# Recognizing the helical face of a Devosia Rap1a domain

A helical surface that mixes greasy and charged side chains poses a double problem: a binder must cover the hydrocarbon while leaving the charges with water or a partner. The target here was a Rap1a immunity protein domain-containing protein from Devosia, and the binder was a 116-residue nanobody. No experimental measurements were used; all structures and binding effects were computational predictions.

Target sequence: MRGLALTATLFLVSPVAAEEPSAWQQQKCALYIDAWARALDSIGSDDINYNFLATNENFIASGCTEQIAICPRSNQERDIADLITLVMMNEGAASTFLPFRCPAE

Starting nanobody: EVQLVESGGGLVQAGGSLRLFCAASGFTLGDYAVAWLRQAPGKRREWVALIDVGGTARYADSVKDRFTISRDNAKNTVSLQMNSLKPEDTAIYFCARLDPEFEILWGQGTQVTVSS

Folding the sequences together gives this model.
């Protein structure tokens, strides 16, 4: 009589600490995406450095959570940053949501 | 002609108060969100406060509890009451109208200087 005693190991499933972005975080990013697209259309992009474009698109792709500084340097870049800032503040975003910062030079 | 004109700037000692005004001509300011921004020497222009069409105010953390933005639609103006002023508040202050079509109308700015 061959009996294998199978010991059932109870795996305690740890609560997954990974949080989905809040509805407000998702809304802020959607507003930023819209503001970015409309600012480019309204102000133009003739004098925009590729790095400014790429870092904005990386910020958006991260769900607007990437903590890289996006420093506007040209007049168009500054105007775009100001417009997006005012739009986002009008929608109730905190100023810390916005990525526009310049490193010390 | 459509324009914004800031007034009320000047020299004030630290801890003092100042009231800025933003007057609109050629359009109804009450139809727009209005912001104050400032630019200190050698620094990027930064947002200070905003009042939306409904009268809800929002502030940068650096000025919260010291500055109050308000609107007077009957006088076609927005004002910024600045209390407990600090030397780091020294800047040119601009008012700006945010157009729903993603345009900004800027004023010429008014200088605020806070001495220690």
């Amino acid at each position: 009589m061959r009996g294998l005693a199978l010991t059932a190991t109870l795996f305690l499933v740890s609560p997954v600490a990974a949080e989905e972005p809040s509805a407000w975080q998702q809304q802020k990013c959607a507003l930023y995406i819209d503001a970015w697209a409309r600012a480019l259309d309204s102000i133009g992009s003739d004098d925009i450095n590729y790095n400014f474009l790429a870092t904005n698109e990386n910020f958006i792709a991260s769900g607007c959570t990437e903590q890289i500084a996006i420093c506007p340097r040209s007049n168009q870049e500054r105007d775009i940053a100001d417009l997006i800032t005012l739009v986002m503040m009008n929608e109730g975003a905190a100023s810390t949501f916005l990525p526009f910062r310049c490193p010390a030079e | 002609e459509v324009q914004l004109v800031e007034s009320g700037g000047g020299l004030v000692q630290a801890g003092g108060s100042l009231r800025l005004f933003c007057a609109a001509s050629g359009f109804t300011l009450g139809d727009y969100a209005v912001a104050w921004l400032r630019q200190a020497p050698g620094k990027r222009r930064e947002w200070v406060a905003l009042i939306d069409v409904g009268g809800t105010a929002r502030y940068a953390d650096s000025v919260k509890d010291r500055f109050t933005i308000s609107r007077d639609n009957a006088k076609n103006t927005v004002s910024l009451q600045m209390n407990s002023l600090k030397p780091e508040d020294t800047a040119i202050y601009f008012c700006a109208r945010l157009d729903p079509e993603f345009e900004i109308l800027w004023g010429q700015g008014t200088q605020v200087t806070v001495s220690s």

Residues are numbered sequentially along each chain, without an antibody numbering scheme.

In the starting model, the nanobody's A35, L37, L98 and I104 gathered around target L86. Its W47 and L50 covered target M89, whose backbone formed a hydrogen bond with binder R58. Binder F102 lay against target A35, R38, L83 and V87, and binder R45 made a salt bridge to target D82. Each mutant was built on the running best, initially this design, and compared with it.

## CDR2 and CDR3 along the central helix

L50Y+D52P+L98F on the binder lowered predicted binding relative to the running best. Originally, L50 had rested on target M89 and N90, D52 had grazed N90, and L98 had met L86, V87 and N90. The mutant docked differently: Y50 hydrogen-bonded to target D79 and D82 and touched L83, P52 brushed D79, and F98 lay on D82 and L86. The new hydrogen bonds apparently did not repay the lost arrangement, though no single mutation could be blamed.

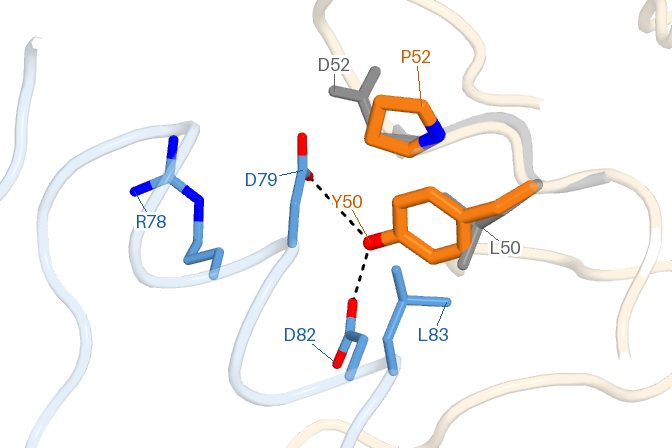
L50Y and D52P near target R78, D79, D82 and L83, with the old binder laid onto the new pose (old side chains gray, new ones orange, target residues blue). Here and below, any dashes link polar atoms that lie close in one sampled model; the text goes by what most predictions agree on, which may be fewer bonds.

Against the running best, L98M likely lost on binding, by a wide margin. The pose changed, and methionine met target D82 and L86, giving up V87 and N90. Since the two side chains are similarly hydrophobic, leucine's branched shape probably mattered.

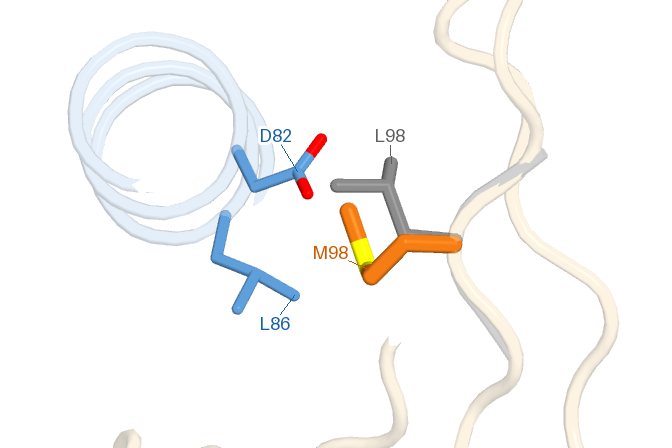
L98M with target D82 and L86, the old binder superposed on the new pose.

Introduced into this binder, L50G was a large setback for predicted binding. Glycine removed the side chain that had covered target M89 and N90, and no reliable pose emerged. Lost packing and a looser backbone could both have contributed.

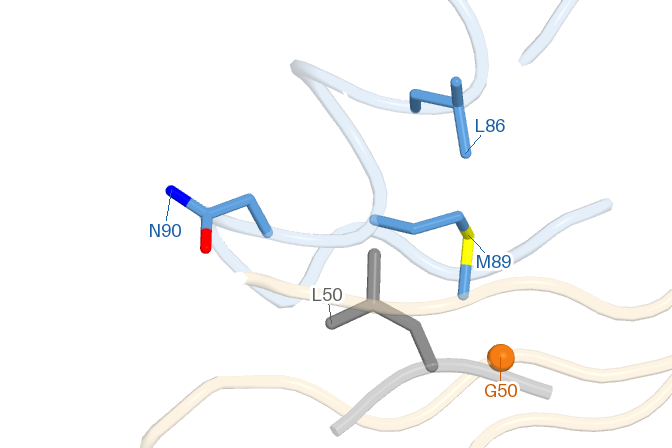
L50G beside target L86, M89 and N90.

With L50S+L98I+F102W, computed binding fell far below the running best. S50 only skimmed target M89, I98 kept L86 and N90 but lost V87, and W102 exchanged L83 for D34. Binder A35 also came off target L86, and binder W47 off T85 and S95. Packing had thinned across the site, but the mutations' shares could not be separated.

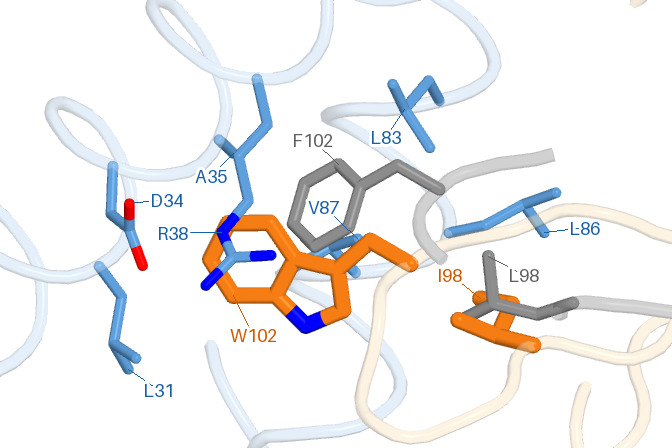
F102W and L98I among target D34, A35, R38, L83, L86 and V87.

Compared with the running best, F102A was expected to lose heavily on binding. Where the ring had spanned target A35, R38, L83 and V87, alanine scarcely reached L83. The pose shifted and binder L50 left target M89, suggesting that the ring helped position the whole nanobody.

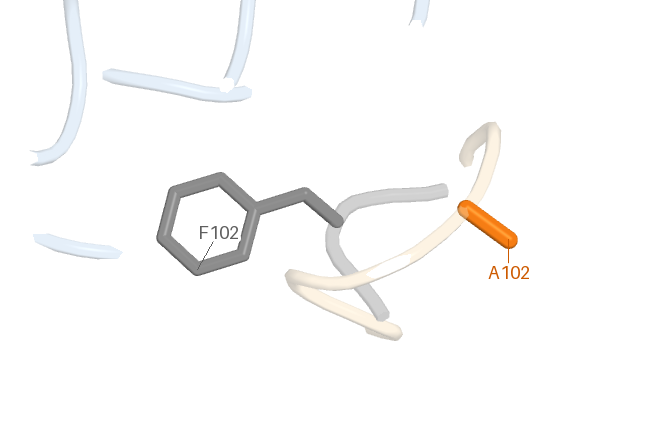
F102A, with the old binder laid onto the new pose and no target residue near enough to draw.

L50T proved a severe setback for modelled binding. Leucine's contacts with target M89 and N90 gave way to a complex that could not be placed with confidence. Shorter and more polar, threonine was presumably a poor cover for methionine.

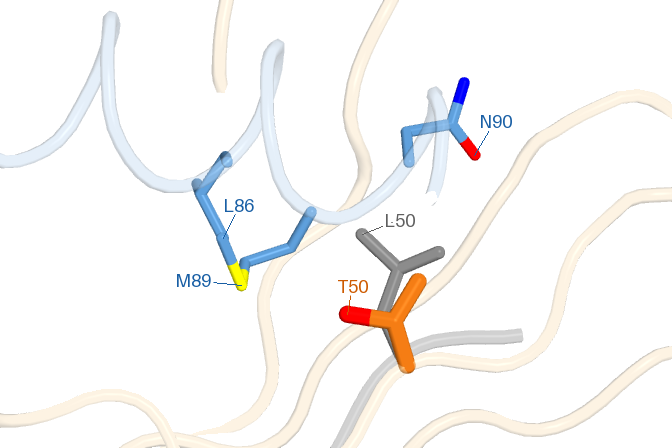
L50T next to target L86, M89 and N90.

D52S+E101L+F102M sent predicted binding sharply down. Binder D52 and E101 had only grazed target N90 and R38, respectively, whereas F102 had been well seated. That made the missing ring a plausible cause, but the mutant gave no dependable pose and the mutations were not tested separately.

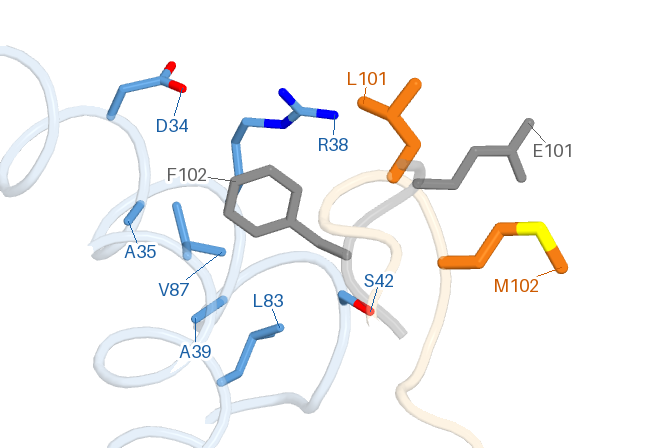
F102M and E101L laid onto the earlier design's pose, near target D34, A35, R38, L83 and V87.

Against the running best, L50I likely lost on binding. Isoleucine kept target N90 but not M89, and binder W47 slipped off target S95. Moving the branch nearer the backbone seemed to spoil the fit, even at equal size.

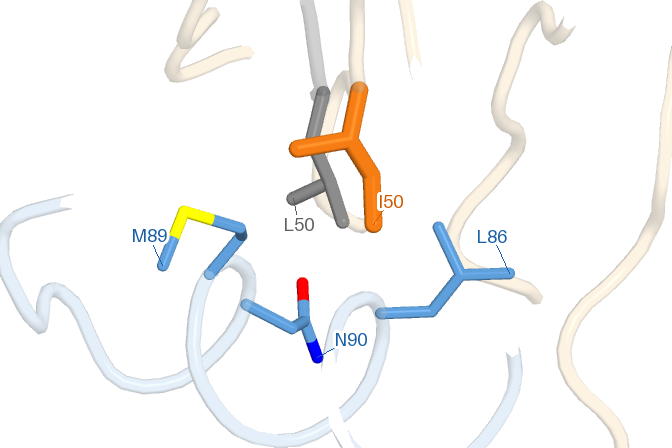
L50I alongside target L86, M89 and N90.

In this binder, L50K was a setback for computed binding. The nanobody adopted another pose, in which lysine left target M89 and N90 for salt bridges with D79 and D82. As with tyrosine earlier, polar bonds to these aspartates appeared a poor exchange for leucine's packing.

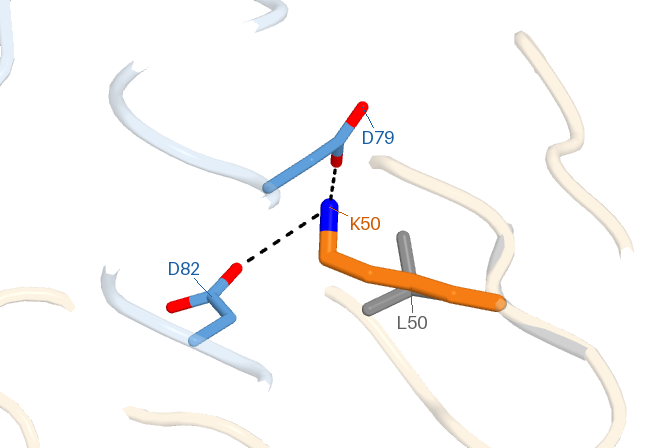
L50K with target D79 and D82, the old binder overlaid on the new pose.

## The surface around target R38 and its neighboring contacts

D52T+V53D+F102Y raised predicted binding, and this mutant became the running best. T52 grazed target N90 as aspartate had, and position 53 made no stable contact before or after. Y102 kept target A35, R38 and V87 and reached D34 in place of L83, while binder W47 lost target S95. Tyrosine plausibly suited this partly charged surface by adding a polar tip to the ring, but the gain belonged to the mutations together.

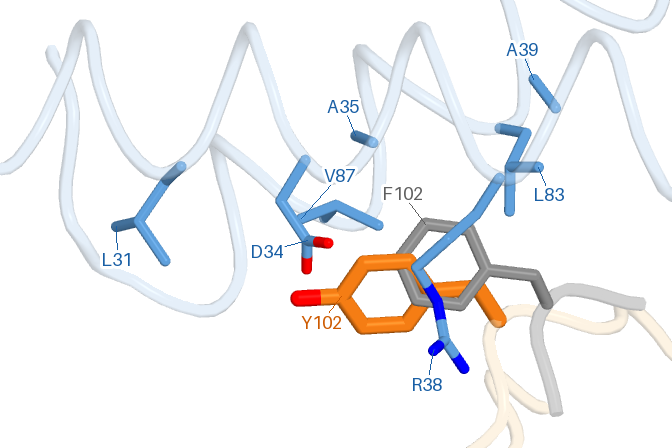
F102Y amid target D34, A35, R38, L83 and V87.

Against the new running best, L50I+P100L+E103D was predicted to lose by a long way. I50 retained both target M89 and N90 this time, position 100 still just touched R38, and position 103 moved its glancing contact from L83 to S42. Binder A35 and W47 both lost target L86, which may have mattered more than these small local changes.

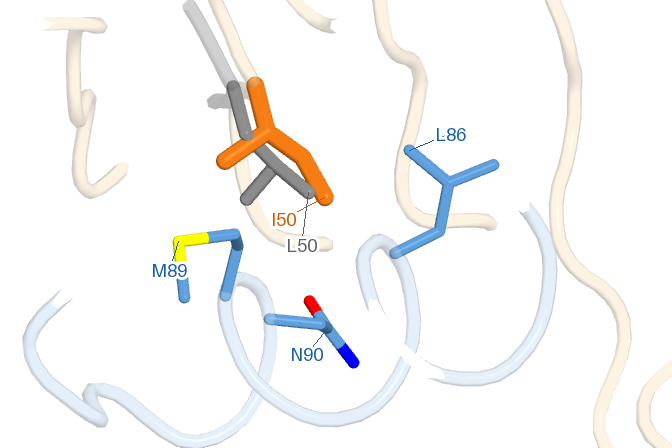
L50I near target L86, M89 and N90.

Y102E was a major setback for expected binding. The ring's contacts with target D34, A35, R38 and V87 vanished, and in a different pose glutamate merely brushed S95. Although R38 offered a positive charge, a carboxylate was probably ill suited to the nonpolar residues and D34 beside it.

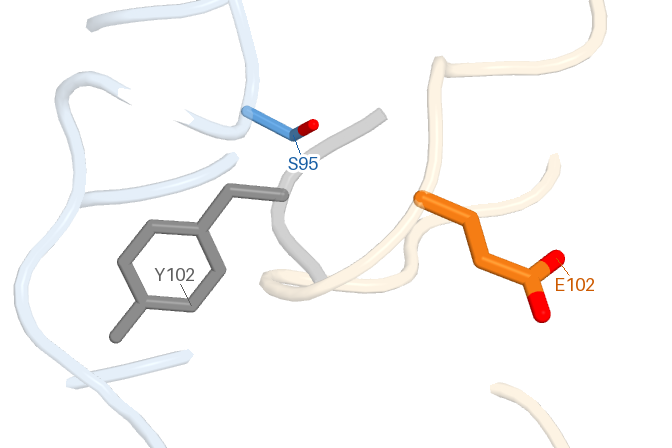
Y102E and target S95, with the old binder placed on the new pose.

With Y102N, modelled binding dropped steeply. Asparagine held target R38 and V87 but lost D34 and A35, and binder W47 came away from target L86. A small neutral polar group apparently could not replace the ring's breadth.

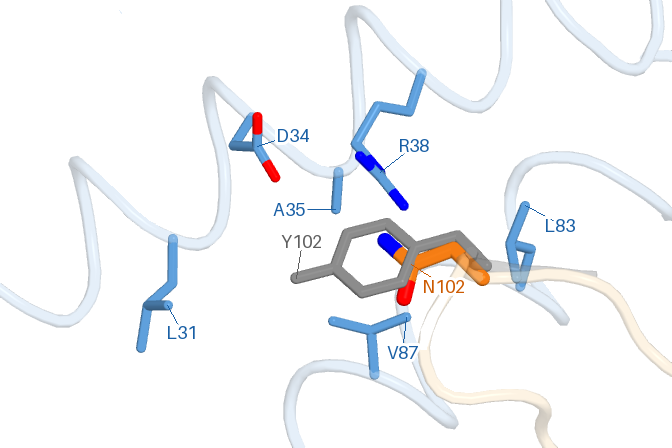
Y102N facing target D34, A35, R38, L83 and V87.

Against the running best, L50P+A96L+Y102L likely lost heavily on binding. It replaced the leucine on target M89 and the ring on R38, and enlarged an alanine that had lightly touched L86. No trustworthy pose resulted, so the cause remained unresolved.

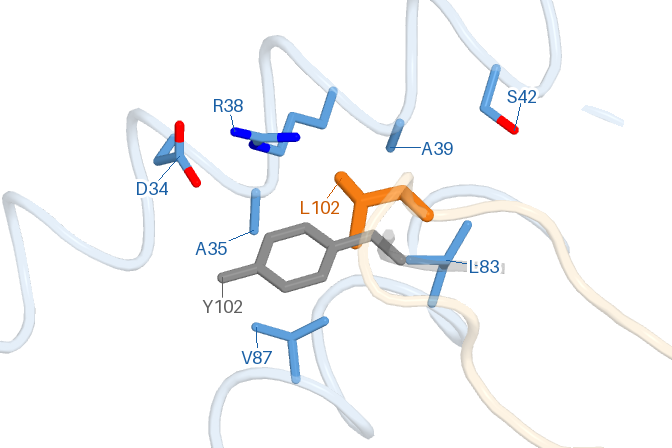
Y102L in the vicinity of target D34, A35, R38, L83 and V87.

Introduced into this binder, Y102D was a large predicted setback. In a shifted pose, aspartate abandoned the ring's site and barely reached target M89 and S95. Binder L98 lost target V87 and N90, and binder W47 lost T85. As with glutamate, an acid seemed unable to anchor the loop.

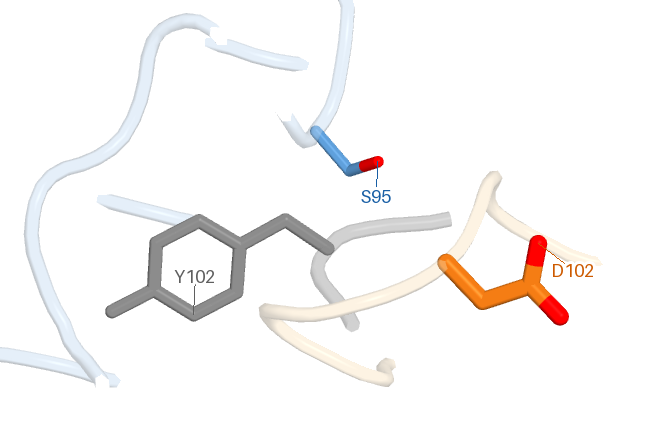
Y102D with target S95, the old binder aligned to the new pose.

## CDR3 across target L83, L86 and V87

L98V took computed binding far below the running best. The pose shifted, and valine kept only target L86, losing V87 and N90. It was probably too short to span them.

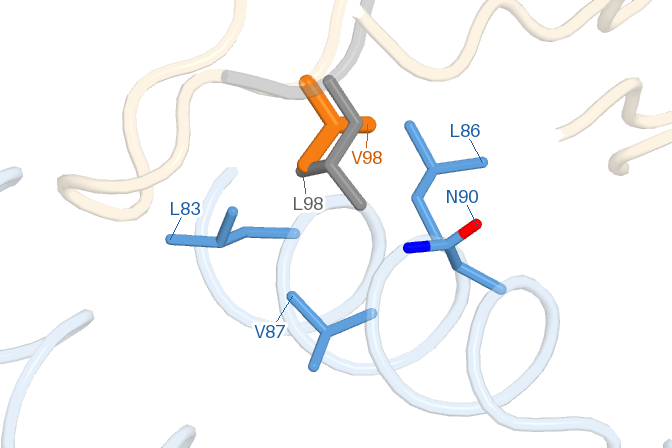
L98V beside target L83, L86, V87 and N90.

Against the running best, L98F was expected to lose badly on binding. Phenylalanine preserved the contacts with target L86, V87 and N90, but binder A35 and W47 both lost L86. The larger ring may have propped its neighbors away from the helix.

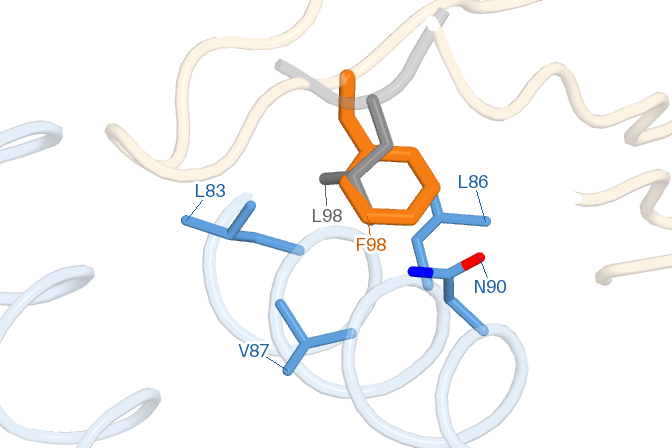
L98F against target L83, L86, V87 and N90.

E103K was an improvement for predicted binding and was carried forward. Glutamate had barely met target L83, whereas lysine settled against S42. Its long chain may have added packing, and its positive charge may have suited a target that is acidic overall, although it formed no salt bridge.

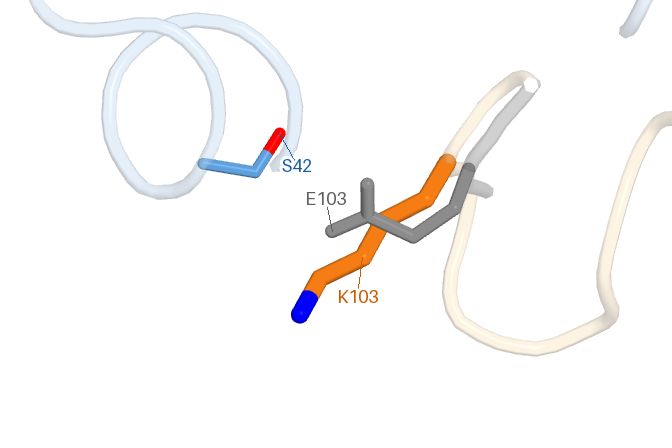
E103K with target S42.

## The assembled interface

The overall best design carried D52T+V53D+F102Y+E103K. It had a confidently modelled interface and was predicted to bind far better than the start.

Final nanobody: EVQLVESGGGLVQAGGSLRLFCAASGFTLGDYAVAWLRQAPGKRREWVALITDGGTARYADSVKDRFTISRDNAKNTVSLQMNSLKPEDTAIYFCARLDPEYKILWGQGTQVTVSS

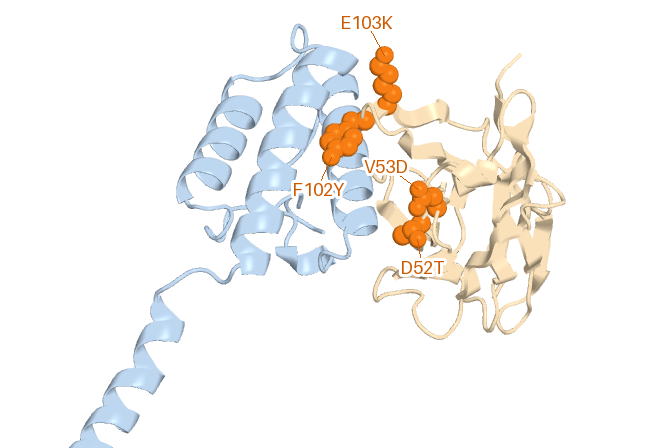
The final complex, with the target pale blue, the binder pale orange and side chains that differ from the start as orange spheres.

The predictions favored a close-fitting nonpolar center. Binder A35, L37, W47, L98 and I104 surrounded target L86, and L50 covered M89 and N90. No replacement tried at 50 or 98 matched leucine, whether smaller, larger or differently branched. Position 102 favored an aromatic ring, with the final tyrosine spanning target D34, A35, R38, L83 and V87.

Around that center, the models favored lysine at 103, against target S42. They also placed binder R45 in salt bridges with target D79 and D82, R44 with target E105, and R58 on the backbone of M89, although these arginines were never varied. The changes to avoid were small or acidic residues at 102, polar residues at 50, and anything that drew the framework away from target L86.